The target was a type II bacterial toxin-antitoxin system ParE-like toxin domain-containing protein from Nitrososphaerota.

Target sequence: MWQIERTRLFATSYRKLSSELQKKTDDAILTLAKSESPTDLGILKKGKFKGYLAYELGRSYRLIYKVINQQKIILLIVVGDHKSVYGKD

Starting nanobody, numbered sequentially along the chain: QVQLVESGGGLVQTGGSLRLSCAASGRTDDSESVGWFRQAPGKEREFVSSIDGILGTTFYANSVKGRFTISRDNAKNTVYLQMNSLKAEDTAVYYCAARVYDLDPYGRVISEQYWGQGTQVTVSS

All structures and binding effects described here were computed rather than observed.

Trial 1 made L55M in the binder's CDR2 and L103I in CDR3. L55 had packed against the target's helical I29, and L103 against I77 on a strand. Predicted binding was diminished, and the starting sequence remained the working design. The mutant had no reliable pose. Both edits conserved hydrophobicity, so shape may have mattered at one or both sites.

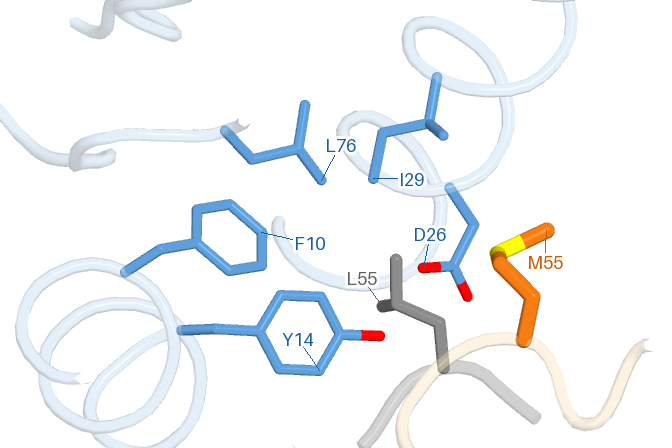
L55M near target Y14, D26 and I29, with the old side chain gray, the new one orange and target residues blue. Dashes in these pictures mark polar contacts in a single prediction; some don't hold up in repeat predictions, and the text doesn't count them.

Trial 2 combined S33R in CDR1 with F59K in CDR2. S33 had grazed target I4 and E5, and F59 had grazed M1, W2 and Q3. Predicted affinity was about level with the working design, and neither edit was kept. R33 formed a salt bridge with target E5, while K59 only brushed Q3. Binder D29 and S31 gained packing on target A11 and R6, but binder Y101 lost its backbone hydrogen bond to R8, so gains and losses may have cancelled.

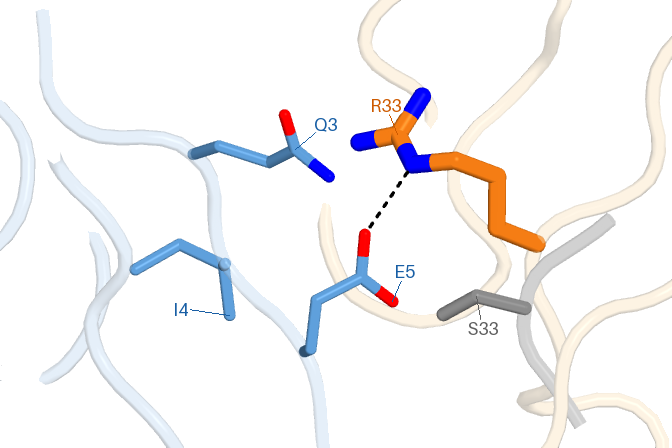
S33R beside target Q3, I4 and E5.

Trial 3 made D102A in CDR3, where the aspartate had rested against the target's helical R8. The edit was computed to be unfavorable and was dropped. No dependable pose emerged. Alanine removed a negative charge beside the arginine, which probably cost an attraction that helped seat the loop.

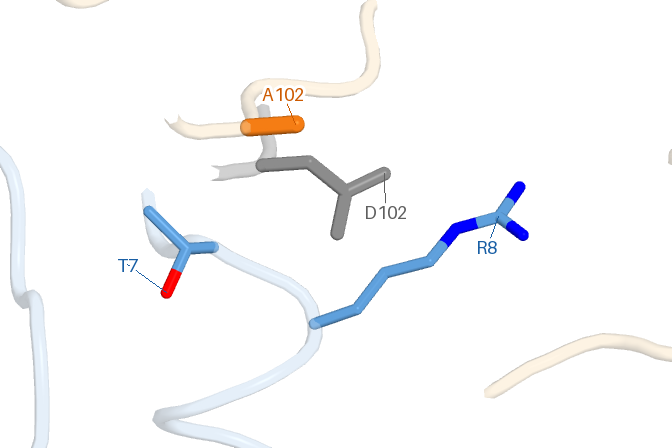
D102A beside target T7 and R8.

Trial 4 paired E32M in CDR1 with D52N in CDR2. E32 had only skimmed target R6, and D52 had no consistent contact. Modelled binding was preserved, and the working design stayed as it was. M32 and N52 lay lightly against target R6 and I4, respectively, and binder D30 gained a salt bridge with R15. Neither replaced acid seemed essential at this stage.

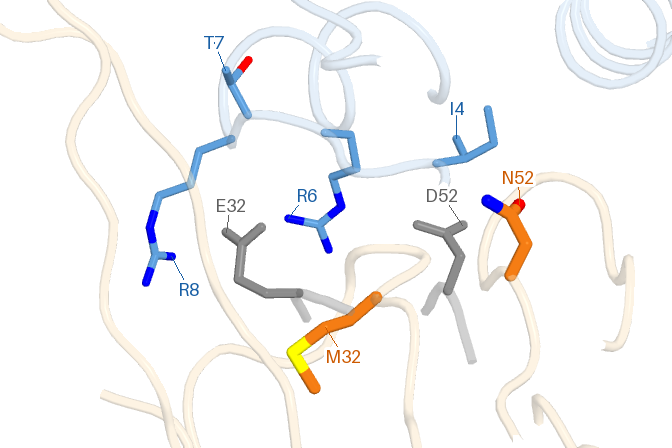
E32M and D52N near target I4, R6, T7 and R8.

Trial 5 made R27Y in CDR1 and G107N in CDR3. R27 had pressed against target R8, placing two positive charges together, and the backbone of G107 had hydrogen-bonded to target Y52. After these edits, the binder showed a gain in predicted affinity and became the working design. Y27 still packed on R8, now without the repulsion. N107 kept the Y52 bond and added one to the backbone of target K48, in a loop. Either change could have accounted for the gain.

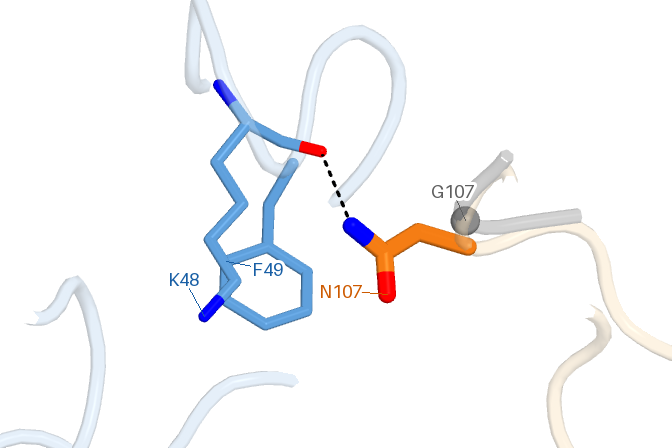
G107N beside target K48 and F49.

Trial 6 made F59L in CDR2, where the phenylalanine had only brushed target Q3. The edit had essentially no computed effect and was not retained. L59 touched Q3 just as lightly, suggesting that the aromatic ring contributed little at this edge of the interface.

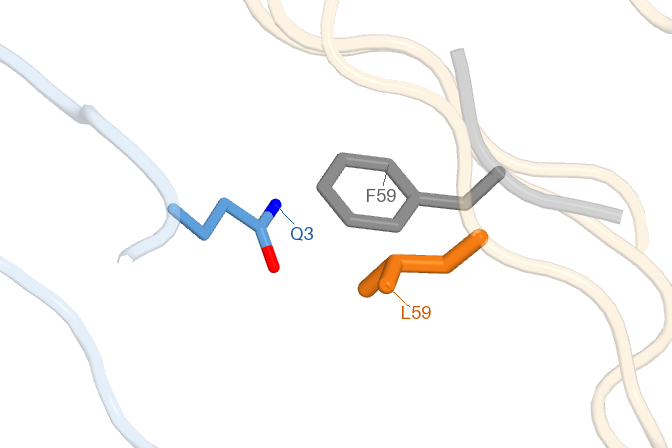
F59L beside target Q3.

Trial 7 combined D30Q in CDR1 with V100W in CDR3. D30 had no persistent contact, while V100 had packed on target R8. Predicted binding weakened, and both edits were discarded. Q30 found no partner and W100 still lay against R8, so the contacts did not explain the decline. The added bulk, or the loss of negative charge facing an arginine-rich surface, may have contributed.

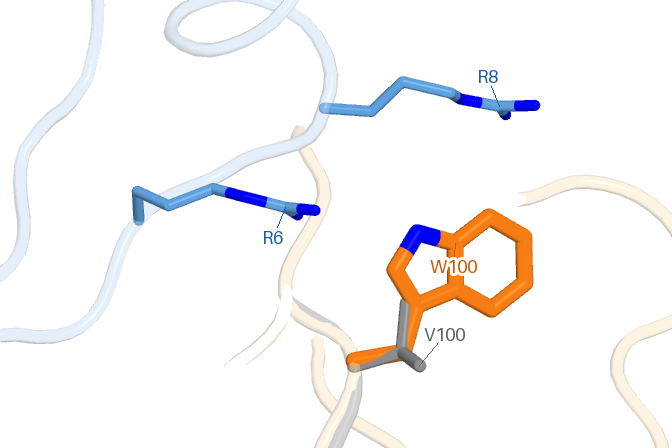
V100W near target R6 and R8.

Trial 8 made Y101E in CDR3. The tyrosine had packed on target E5, T7 and L75, with a backbone-to-backbone hydrogen bond to R8. The binder showed a large loss in predicted affinity, and the edit was rejected. It could no longer be placed on the target with confidence. Glutamate removed the ring covering L75 and would have put a negative charge beside E5, both plausible penalties.

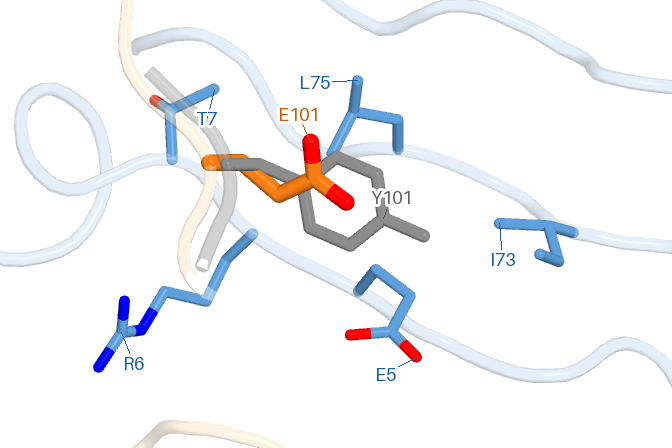
Y101E among target E5, T7, I73 and L75.

Trial 9 made L55Y in CDR2 and Y101W in CDR3. In the working design, L55 had nestled against target I4, I29 and L30, and Y101 against E5, T7 and L75. The pair was unfavorable in the prediction and was set aside. W101 kept the tyrosine's contacts, reached target I68 and hydrogen-bonded to E5. Y55 hydrogen-bonded to target D26 but left L30, and binder I54 lost I29. Disturbed hydrophobic packing in CDR2 may have outweighed the new bonds, though neither edit was tested alone.

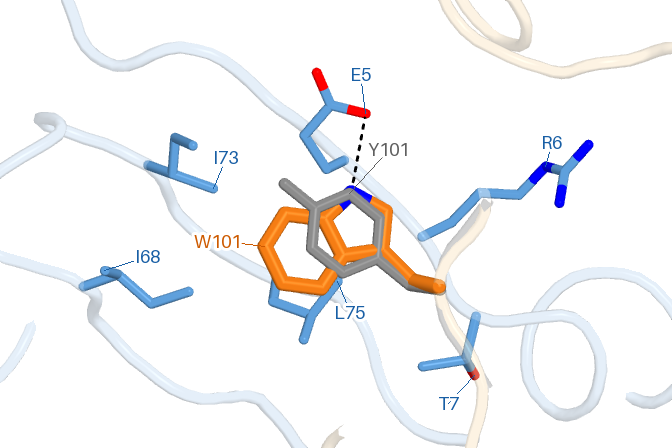
Y101W among target E5, T7, I68 and L75.

Trial 10 made D102E and V109W, both in CDR3. D102 had formed a salt bridge with target R8, while V109 had packed on the strand residues Y52 and L75 and bonded to Y52 through its backbone. Predicted binding was greatly diminished, and neither edit was kept. No trustworthy pose remained. Glutamate preserved the charge but lengthened the reach, and tryptophan was far bulkier than valine, so either could have unseated a closely fitted loop.

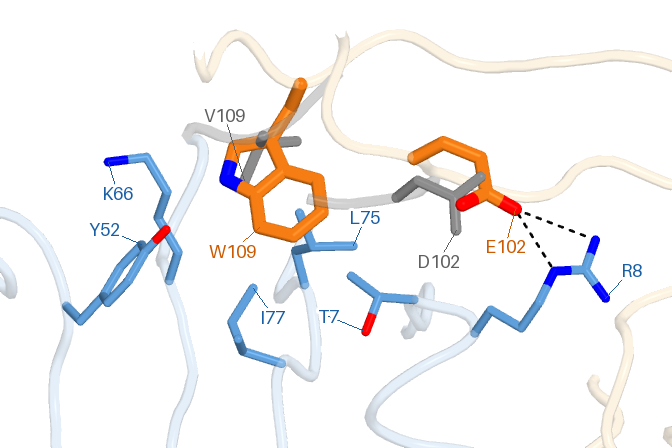
D102E and V109W near target R8, Y52, L75 and I77.

Trial 11 made E32L in CDR1. In the working design, E32 had lain against target R6 and formed a salt bridge with it. After the edit, predicted affinity rose, and the mutant became the working design. L32 only grazed R6, and binder V100 lost its packing on R8, so these contacts did not explain the gain. Together with the tolerated E32M pair, the result suggested that this position did not need an acid.

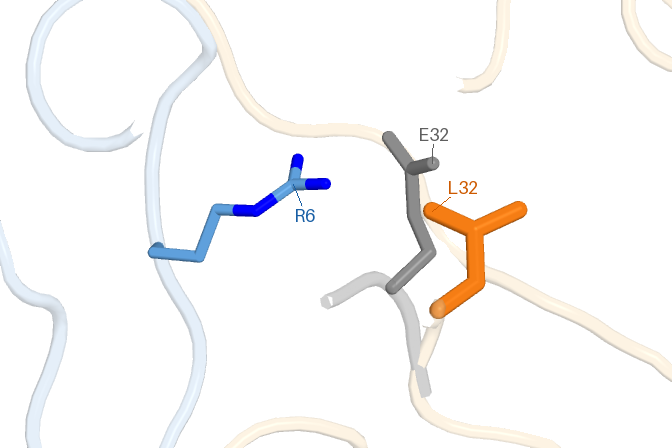
E32L beside target R6.

Trial 12 paired D29Q in CDR1 with V100Y in CDR3. D29 had formed salt bridges with target R6 and R15, whereas V100 had only skimmed R8. The edits were computed to be unfavorable and were dropped. Q29 and Y100 each made only glancing contact with R8. Binder S31 gained a backbone bond to R6 and L103 reached T7, but Y101 lost its backbone bond to R8. Losing the salt bridges was a likely cost, although an aromatic residue at 100 had also featured in trial 7's decline.

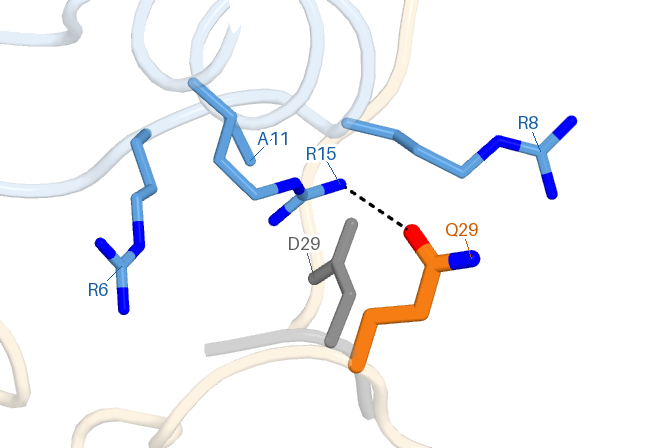
D29Q near target R6, R8, A11 and R15.

Trial 13 made S31D in CDR1 and V100L in CDR3. The old residues had lightly touched target R6 and R8, respectively. Modelled binding was enhanced, and both edits entered the working design. D31 formed a salt bridge with R6, while L100 had no lasting contact. Binder D52 gained packing and a hydrogen bond to the backbone of target I4, and L103 reached T7, although I54 left I29. The new charge pair offered a plausible reason, but its effect was not separated from that of V100L.

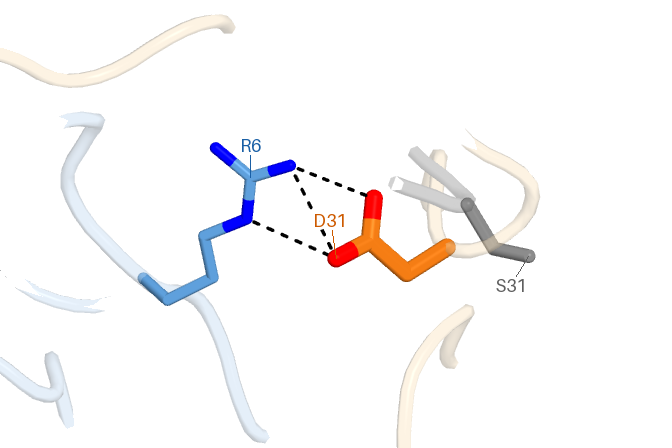
S31D beside target R6.

Trial 14 combined D31V in CDR1 with I54L in CDR2. D31 had been salt-bridged to target R6, and I54 had packed on I4 and R6. Predicted affinity fell far below the working design's, and the edits were discarded. V31 held R6 only through its backbone, and L54 shifted to target I29. Binder D30 picked up a salt bridge with R6, but D29 lost its own, D52 lost its bond to I4, and L103 left T7. The replacement contacts apparently could not make up for this rearrangement.

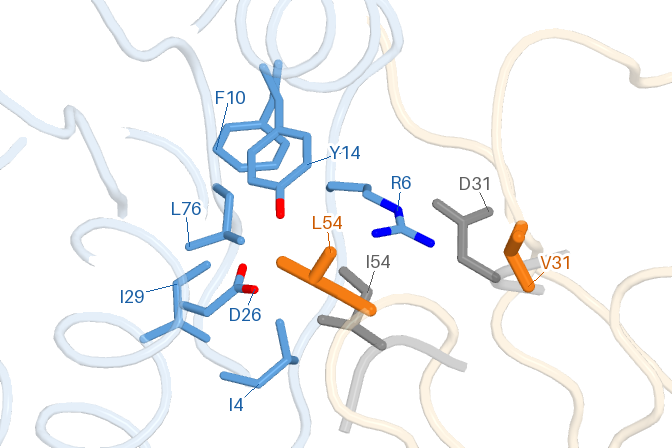
D31V and I54L near target I4, R6 and I29.

Trial 15 made S33V in CDR1, where the serine had hydrogen-bonded to target E5. The edit was strongly unfavorable in the prediction and was rejected. V33 packed on E5 without a hydrogen bond, and binder N107 lost its packing on target F49. Valine probably crowded the carboxylate while offering it no polar partner. This agreed with the earlier tolerance of arginine, which could pair with E5.

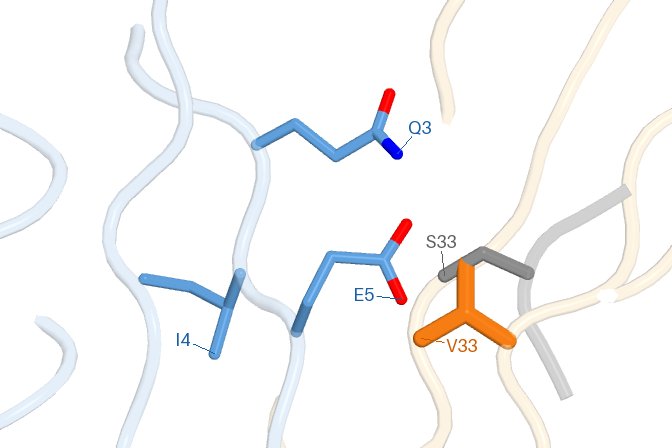
S33V beside target Q3, I4 and E5.

Trial 16 made D52E and F59Y, both in CDR2. Binder D52 had packed on target I4 and hydrogen-bonded to its backbone, and F59 had by then settled against Q3. Computed binding was sharply diminished, and neither edit was kept. E52 retained the packing but lost the bond, Y59 only brushed M1, W2 and Q3, and binder T57 left M1. The longer acid or the added hydroxyl may have loosened CDR2 from the start of the target's chain.

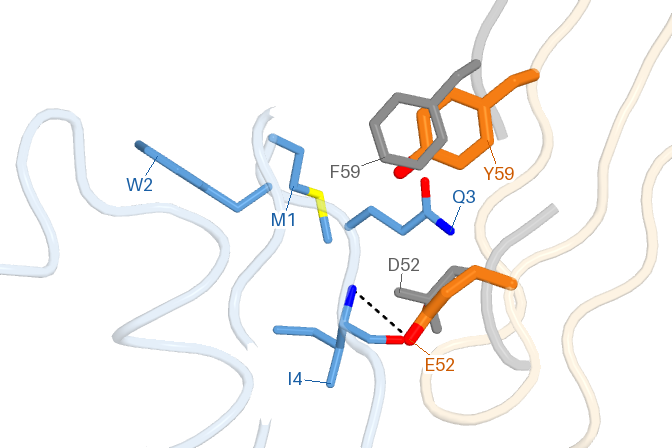
D52E and F59Y beside target M1, W2, Q3 and I4.

Trial 17 made Y27R and D31I in CDR1. Both old residues had engaged target R6, Y27 through a hydrogen bond and D31 through a salt bridge. The binder showed a large loss in predicted affinity, and the edits were dropped. R27 again placed a positive charge near target R8, I31 only grazed R6, and binder D29 lost its salt bridge with R6. Renewed repulsion and the lost charge pairs probably both contributed.

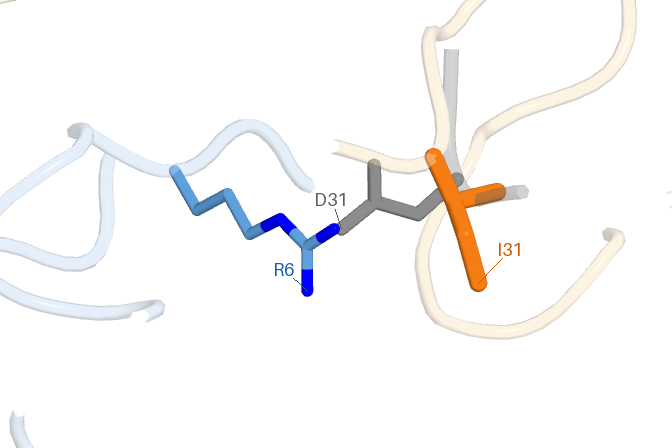
D31I beside target R6.

The best design overall came from trial 13 and carried R27Y, S31D, E32L, V100L and G107N. Its predicted binding was far better than that of the starting nanobody, and its interface was modelled with confidence.

Final sequence: QVQLVESGGGLVQTGGSLRLSCAASGYTDDDLSVGWFRQAPGKEREFVSSIDGILGTTFYANSVKGRFTISRDNAKNTVYLQMNSLKAEDTAVYYCAARLYDLDPYNRVISEQYWGQGTQVTVSS

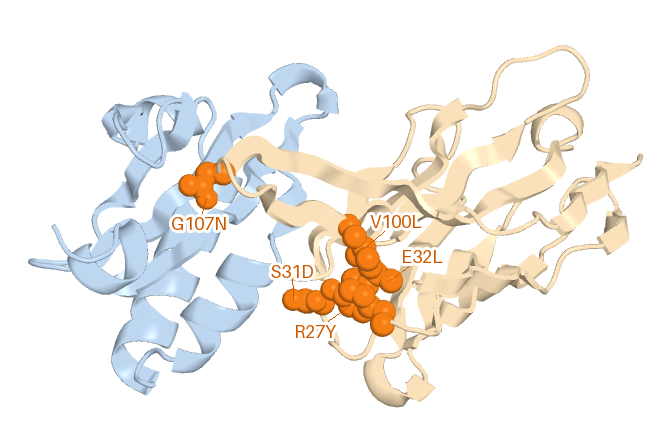
The final complex, with the target pale blue, the binder pale orange and side chains that differ from the start as orange spheres.

The predictions favored a binder that met the target's arginines with acids: D29 and D31 at R6, and D102 at R8. Binder position 27 suited a neutral hydrogen-bonding residue such as tyrosine, and position 33 needed a polar partner for target E5. More negative charge was not always better, since leucine was preferred to glutamate at 32.

They also favored closely fitted packing. In CDR3, the ring of Y101 covered target E5, T7 and L75, L103 met T7 and I77, and the compact V109 sat on Y52 and L75, with N107 reaching K48 and F49. In CDR2, the aliphatic I54 and L55 together covered target I4, R6, I29 and L30, while the short D52 bonded to the I4 backbone.

The clearest changes to avoid were alanine at binder position 102, glutamate at 101 and valine at 33. Evidence from paired edits also weighed against arginine at 27, removing the acids at 29 or 31, lengthening those at 52 or 102, and placing large aromatics at 55, 100 or 109.